Binding a lipocalin-like domain-containing protein with a minibinder

The target was a lipocalin-like domain-containing protein from Tenacibaculum.

Target sequence: MKRVIILLFLMLGTTSLSYSQELKTLVSGKWFVDSMKIGDEKFEFSDGKNWLELSPDGRYQVMMSNKEESGTWKLIAGAKELEFDNESFEENLKIEKITETMLLVSARNKETIYTMWLKK

Starting minibinder sequence: SVFLIFFMAFFFKAAESGKVEEPVSFLEKFVKKAGTSPDIEKVKRYLRSMISMLEDMIKNADDDDDESKKRRENMKELLKELKKLLEELEKSQ

Folding the sequences together gives this model.
């Protein structure tokens, strides 16, 4: 009885440590851009030609407005942020909402919030 | 990088809409940071690409009605600010 309870607590502890791995699993995959918002202005990108692929191995590919790029990404799980290419001059993308089928990210500039909705 | 590609898409869509927030101050933040790092050449490359694309959009833009004329003027204003940012970045070296 006591040893089984201790093993269950240890198992619960290890599952708690894998929370950031679960978030990385949700974030990983190919996301198609649905729309973008600048302040109160919303723009549609949902023609299937705009996408971001986040591979679990830390590589990305992106296609946006007929421009393709690739590089590295990482999840800063504690901050719920995505960092790309280890670039110190770029803002990280803040994960505002994530489900199995939706990813909402944002960045700020003064009072203006830039947001992007992506779907699987 | 991903953010800059997304931001370029924002710029062009916003310019086409005729109702545009001013994303230039956001780019000013990147230019200021890049001026002190080895990433400066990457930022210059993105700025040049954005300038070239915007010049093409202005060249091909319709201006037959008031809405189209306003959009084209917004694009020209944005182009002027991009060129100014690139010039400032080149001078900071």
């Amino acid at each position: 009885m006591k040893r089984v309870i201790i093993l269950l607590f240890l198992m619960l502890g290890t599952t708690s440590l894998s929370y950031s791995q679960e978030l990385k699993t949700l974030v990983s995959g190919k996301w198609f851009v649905d729309s973008m918002k600048i302040g109160d202005e919303k723009f549609e990108f949902s023609d299937g030609k705009n996408w971001l692929e986040l591979s679990p191995d830390g590589r990305y590919q992106v296609m946006m407005s007929n421009k393709e790029e690739s590089g590295t990404w990482k999840l800063i799980a504690g901050a719920k942020e995505l960092e790309f290419d280890n670039e110190s001059f770029e803002e990280n993308l803040k994960i505002e909402k994530i489900t199995e089928t939706m990813l909402l990210v944002s960045a700020r500039n003064k009072e203006t919030i830039y947001t992007m909705w992506l779907k699987k | 990088s991903v953010f800059l590609i997304f931001f370029m898409a924002f710029f062009f869509k916003a310019a086409e809409s005729g109702k545009v927030e001013e994303p230039v101050s956001f780019l000013e933040k990147f230019v200021k940071k890049a001026g002190t790092s080895p990433d400066i050449e990457k930022v210059k490359r993105y700025l040049r690409s954005m300038i070239s694309m915007l010049e093409d959009m202005i060249k091909n833009a319709d201006d037959d009605d008031d809405e189209s004329k306003k959009r084209r003027e917004n694009m020209k204003e944005l182009l002027k600010e991009l060129k100014k940012l690139l010039e400032e970045l080149e001078k900071s070296q």

The structures and binding effects described here, however plausible, were all computed rather than measured.

The first mutant, Asp39Glu in a binder loop, was evaluated for binding, and the prediction was favorable. Both side chains rested against target Phe89, near the like charge of target Glu87, so the contacts did not explain the gain. This became the incumbent, the best design so far and the basis for the next mutant.

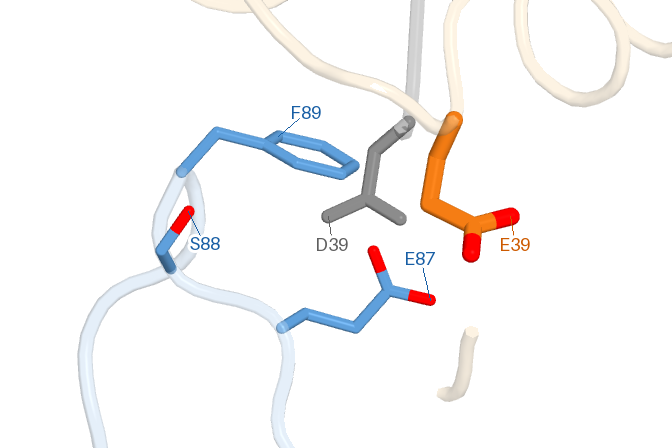
Asp39Glu beside target Glu87 and Phe89, with the old side chain gray, the new one orange and target residues blue. Each close-up shows one of several predicted models, with close polar atoms joined by dashes; the description keeps to bonds found in a majority of the models.

Phe6Met + Lys42Arg, in the binder's first and third helices, was predicted to disfavor binding. Phe6 had sat among target Met36, Val62, Met64 and Met116, while Lys42 paired with target Glu87. The mutant could not be placed reliably, leaving the cause unclear.

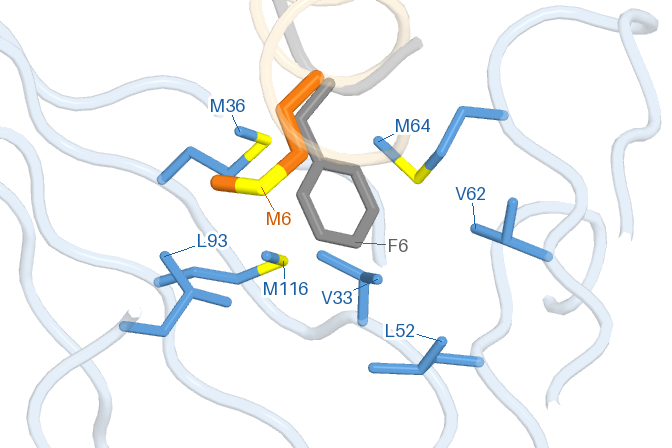
Phe6Met with target Met36, Val62, Met64 and Met116.

Computed against the incumbent, Glu39Arg came out flat. Arginine turned the repulsion with target Glu87 into a salt bridge, but it and binder Phe30 left target Phe89. Perhaps these effects canceled, or length mattered more here than charge. Glu39 stayed.

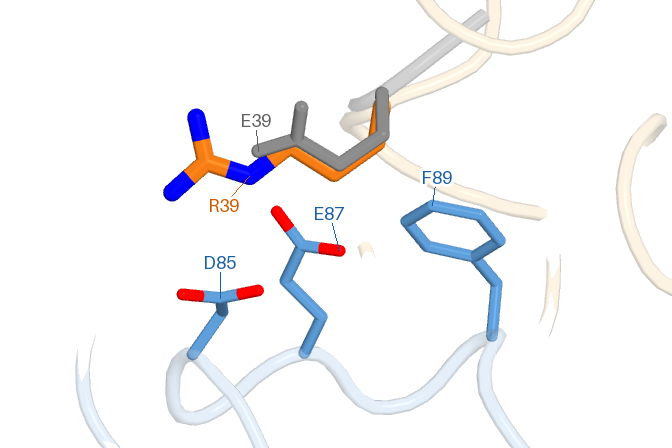
Glu39Arg with target Glu87 and Phe89.

Predicted binding deteriorated after Ser37Asp + Lys42Arg. The loop serine had touched target Phe89, and the lysine had paired with target Glu87. With no trustworthy pose, neither mutation could be singled out.

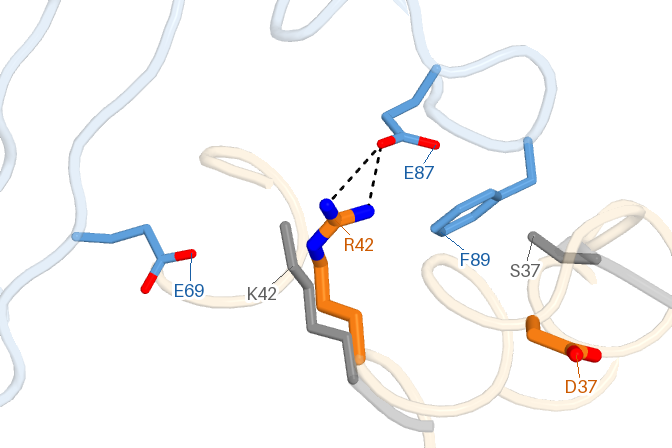
Ser37Asp + Lys42Arg with target Glu87 and Phe89.

Phe3Leu + Ala9Met, both in the first helix, gave a loss of predicted affinity. Leucine gave up target Tyr114, while methionine reached beyond target Phe45 and Met64 to Val33, Met36 and Asn50. Binder Ile5 and Met8 came away from target Lys67, suggesting that the added bulk may have unsettled the helix.

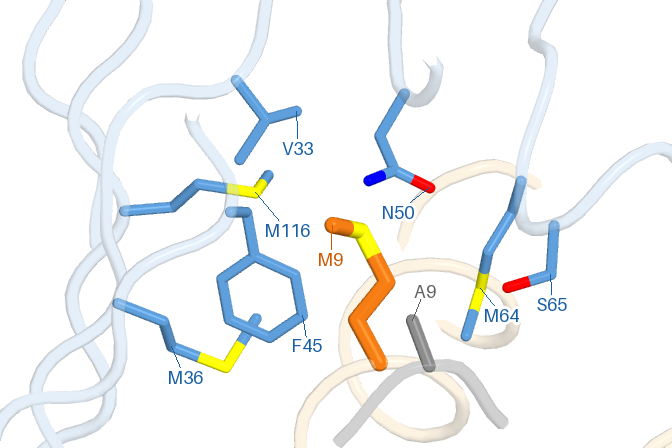
Ala9Met with target Val33, Met36, Phe45 and Met64.

Phe6Met + Lys33Glu left the modelled binder no more or less sticky, and was not kept. Met6 occupied much the same hydrophobic patch as the ring had. In the second helix, Glu33 lost the lysine's contact with target Phe89 and salt bridge to Glu91, and approached the negative target Glu111. One mutation might have masked the other.

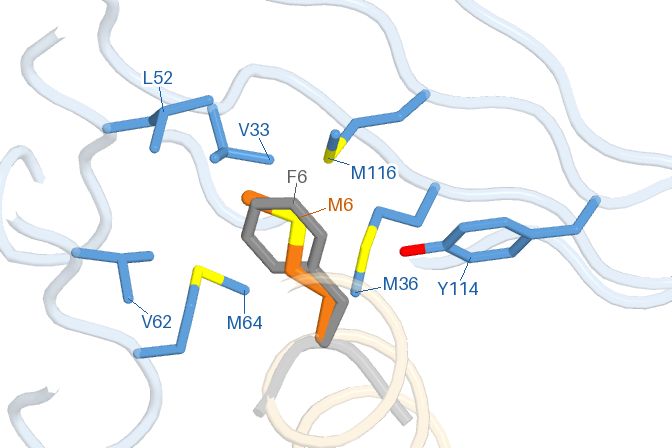
Phe6Met with target Met36, Leu52, Met64 and Met116.

Glu22Ala + Phe26Val, in the second helix, was evaluated next, and the computed verdict was favorable. Alanine nestled against target Glu41, where glutamate had brought two negative charges together. Valine gave up the ring's contacts with target Asn109 and Tyr114 and only grazed Ile38, while binder Phe6 picked up Tyr114. Relieved repulsion and a closer fit were both plausible reasons, and the pair joined the incumbent.

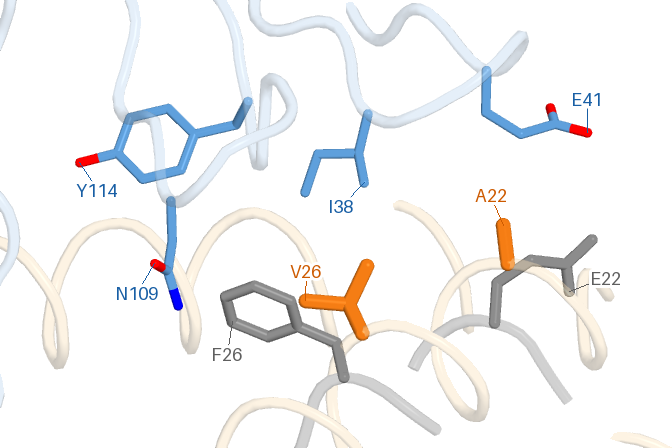
Glu22Ala + Phe26Val with target Ile38, Glu41, Asn109 and Tyr114.

Phe3Ala + Tyr46Phe, in the first and third helices, was predicted to favor binding. Ala3 lay against target Glu90 and released Tyr114. Phe46, lacking the hydroxyl, lost a hydrogen bond to target Glu69 and moved from Lys67 to Phe89. The binder shifted, bringing its Phe7 onto target Ile113 and Tyr114, so new hydrophobic packing may have outweighed the lost hydrogen bonds. Both mutations were carried forward.

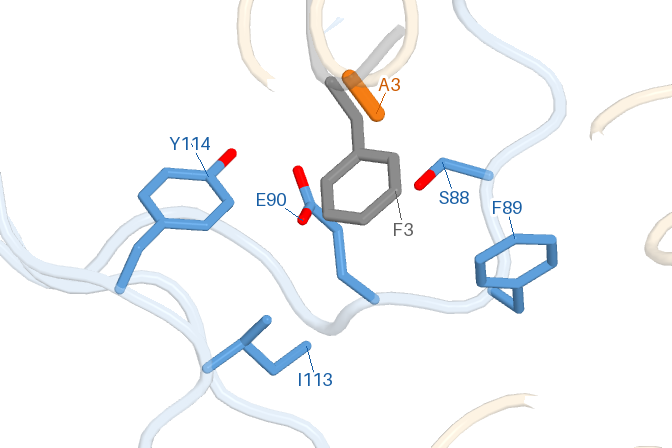
Phe3Ala with target Glu90, Ile113 and Tyr114.

Computed against this incumbent, Lys13Tyr + Glu39Asp was strongly negative. In the first helix, tyrosine still lay on target Phe43 and Phe45, but lost the lysine's hydrogen bond to the backbone of Glu44. Asp39 gained one to target Ser88. The missing backbone bond was a reasonable suspect, though the pair also undid the earlier gain at binder position 39.

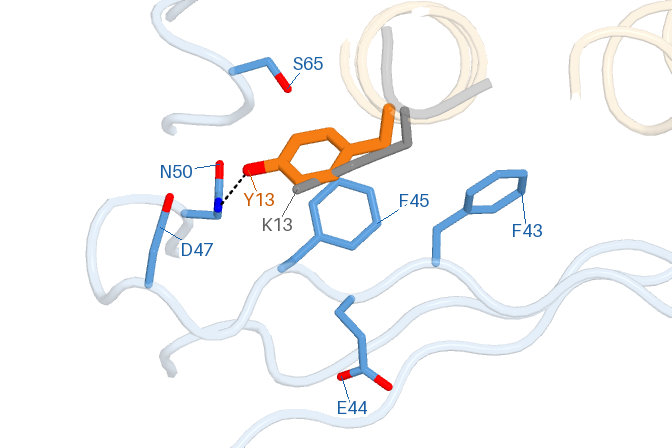
Lys13Tyr with target Phe43, Glu44 and Phe45.

Modelled binding weakened after Ser17Asp + Glu39Gly. Before and after, first-helix position 17 only brushed target Phe43, and loop position 39 only brushed target Phe89. The cost may have been indirect, since binder Phe7 lost target Ile38, and binder Phe10 lost target Lys37 and Tyr114.

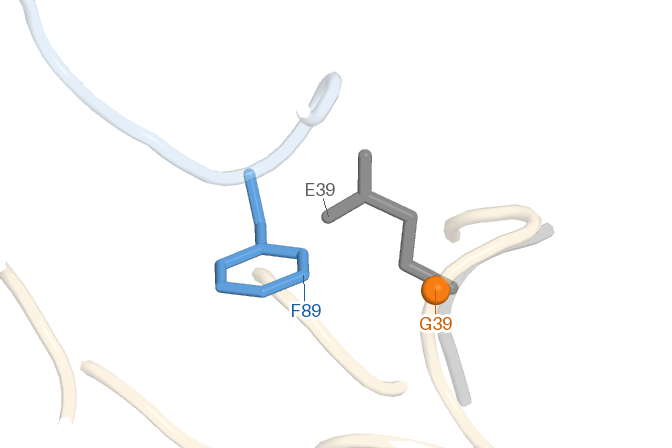
Glu39Gly near target Phe89, with the old binder laid onto the new pose.

Ala3Arg + Phe30Tyr brought a large loss of predicted affinity. Arginine made a salt bridge and a backbone hydrogen bond with target Glu91, and reached Leu93 and Ala107. However, Tyr30 in the second helix lost target Asn109, and binder Phe7 left target Ile38 and Ile113. The new polar bonds apparently could not repay the lost packing.

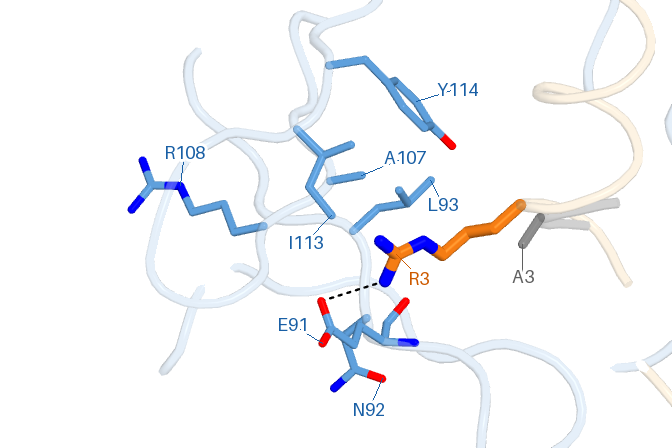
Ala3Arg with target Glu91, Leu93 and Ala107.

Phe6Met + Asp64Ser made the binder stickier in the prediction, and became the incumbent. Met6 kept the ring's target partners, Met36, Met64, Tyr114 and Met116, while binder loop position 64 made no lasting contact in either form. Binder Lys33 traded a salt bridge with target Glu111 for a hydrogen bond to the backbone of Asn109. Phe6Met had now appeared in a loss, a tie and a gain, so it could not simply take the credit.

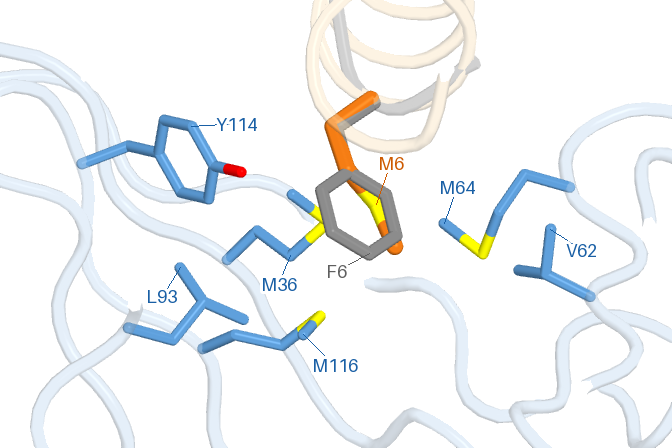
Phe6Met with target Met36, Met64, Tyr114 and Met116.

When Ala22Tyr + Glu73Lys was evaluated, the prediction was strongly unfavorable. Tyr22 kept target Ile38 but lost Glu41, and binder Phe7 and Pro23 came off Ile38. Position 73, in the fourth helix, had no stable target contact either way, which made crowding by tyrosine the likelier explanation.

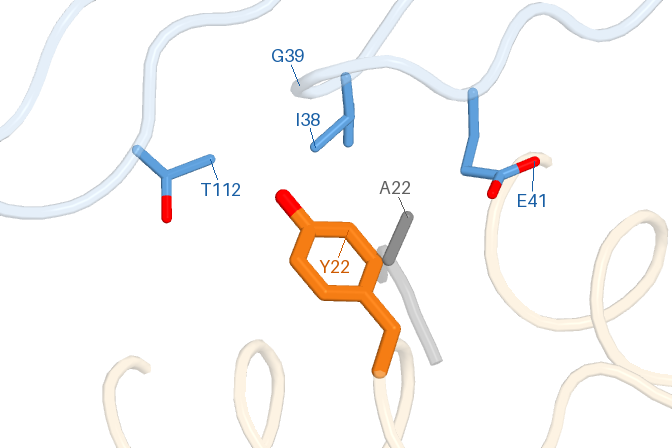
Ala22Tyr with target Ile38, Gly39 and Glu41.

Lys42Arg alone had a neutral influence on predicted binding, and was not adopted. Lysine had skimmed target Ser88, whereas arginine leaned on Phe89, and binder Lys33 regained its salt bridge to target Glu111. In this background, either positive side chain seemed acceptable.

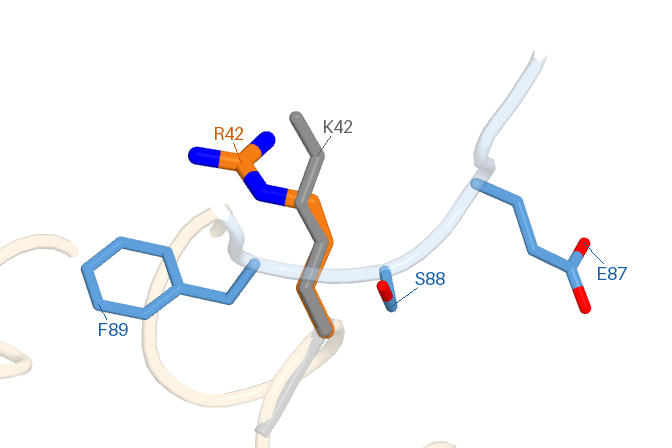
Lys42Arg with target Glu87, Ser88 and Phe89.

Against the incumbent, the computed outcome of Ala22Tyr + Ser37Asp was sharply negative. This time tyrosine kept target Glu41 and lost Ile38, while binder Phe10 lost target Met36, Lys37 and Tyr114. Neither serine nor aspartate at binder position 37 held a lasting contact. A second large loss involving Tyr22 strengthened the inference that this spot had little room.

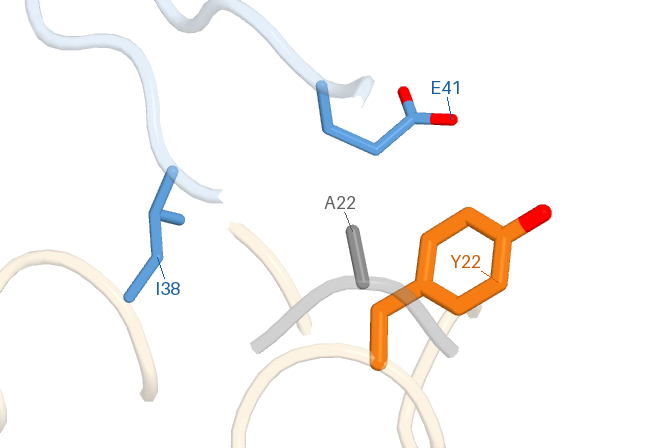
Ala22Tyr with target Ile38 and Glu41.

Predicted binding deteriorated greatly after Ala9Glu + Lys29Arg. Glutamate reached target Ser65 but put a charge against Phe45 and Met64, nonpolar neighbors better suited to alanine. In the second helix, Arg29 met target Ile113, where lysine had grazed Glu111. The binder shifted and its Phe10 lost target Lys37 and Tyr114, possibly reflecting the cost of burying that carboxylate.

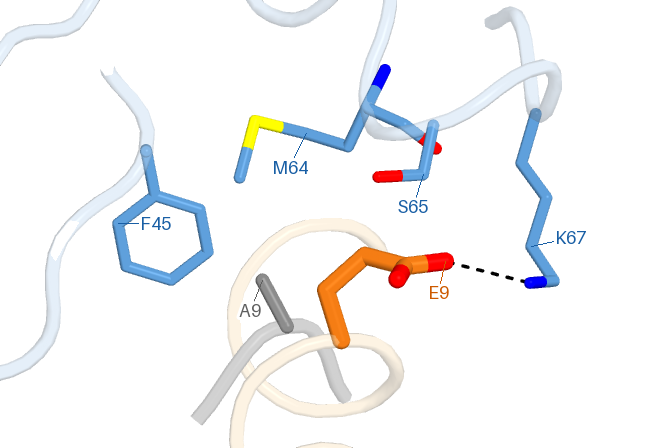
Ala9Glu with target Phe45, Met64 and Ser65.

Val2Gln + Lys13Leu, both in the first helix, produced a steep loss of predicted affinity. Valine had sat against target Tyr60 and Phe84, and lysine had bonded to the backbone of target Glu44. Glutamine is more polar than valine, and leucine's side chain cannot make that bond, but without a dependable pose both explanations remained guesses.

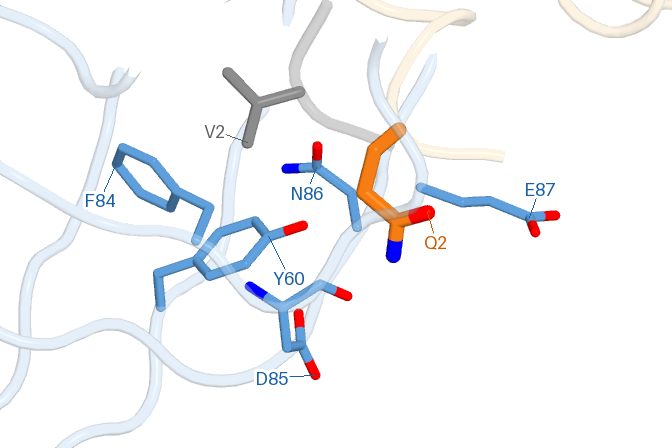
Val2Gln near target Tyr60 and Phe84, with the mutant laid onto the earlier design's pose.

The best design was therefore the incumbent carrying Phe3Ala + Phe6Met + Glu22Ala + Phe26Val + Asp39Glu + Tyr46Phe + Asp64Ser. It was predicted to bind far better than the starting design, with a confidently modelled interface.

Final sequence: SVALIMFMAFFFKAAESGKVEAPVSVLEKFVKKAGTSPEIEKVKRFLRSMISMLEDMIKNADDSDDESKKRRENMKELLKELKKLLEELEKSQ

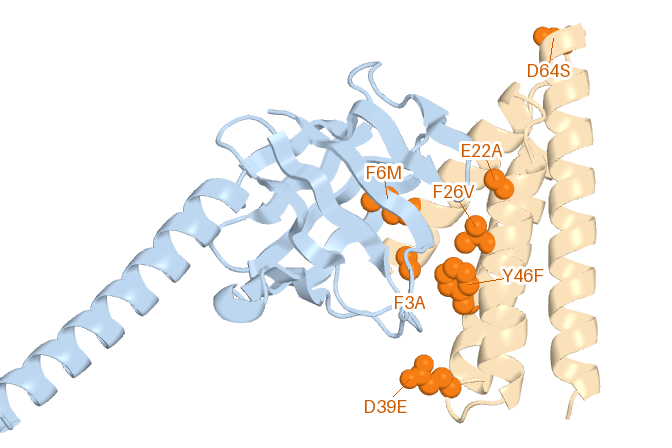
The final complex, with the target pale blue, the binder pale orange and side chains that differ from the start as orange spheres.

Overall, the predictions favored a hydrophobic first helix laid against the target's strands. Binder Val2 met target Tyr60 and Phe84, binder Met6 sat among the target's methionines, and the binder's aromatic Phe7 and Phe10 covered target Ile38 and Tyr114. Binder Lys13 combined packing on target Phe43 and Phe45 with a bond to the target backbone, while binder Phe30 and Phe46 met target Phe89.

Around that core, the predictions favored small nonpolar side chains at binder positions 3, 9, 22 and 26, although none was tested alone, and a long side chain at 39. They argued against designs with bulk or charge at 9 and 22, arginine at 3, or a replacement for Lys13. New salt bridges were no guarantee of improvement, and mutants that loosened the packing of binder Phe7 or Phe10 were consistently predicted to bind worse.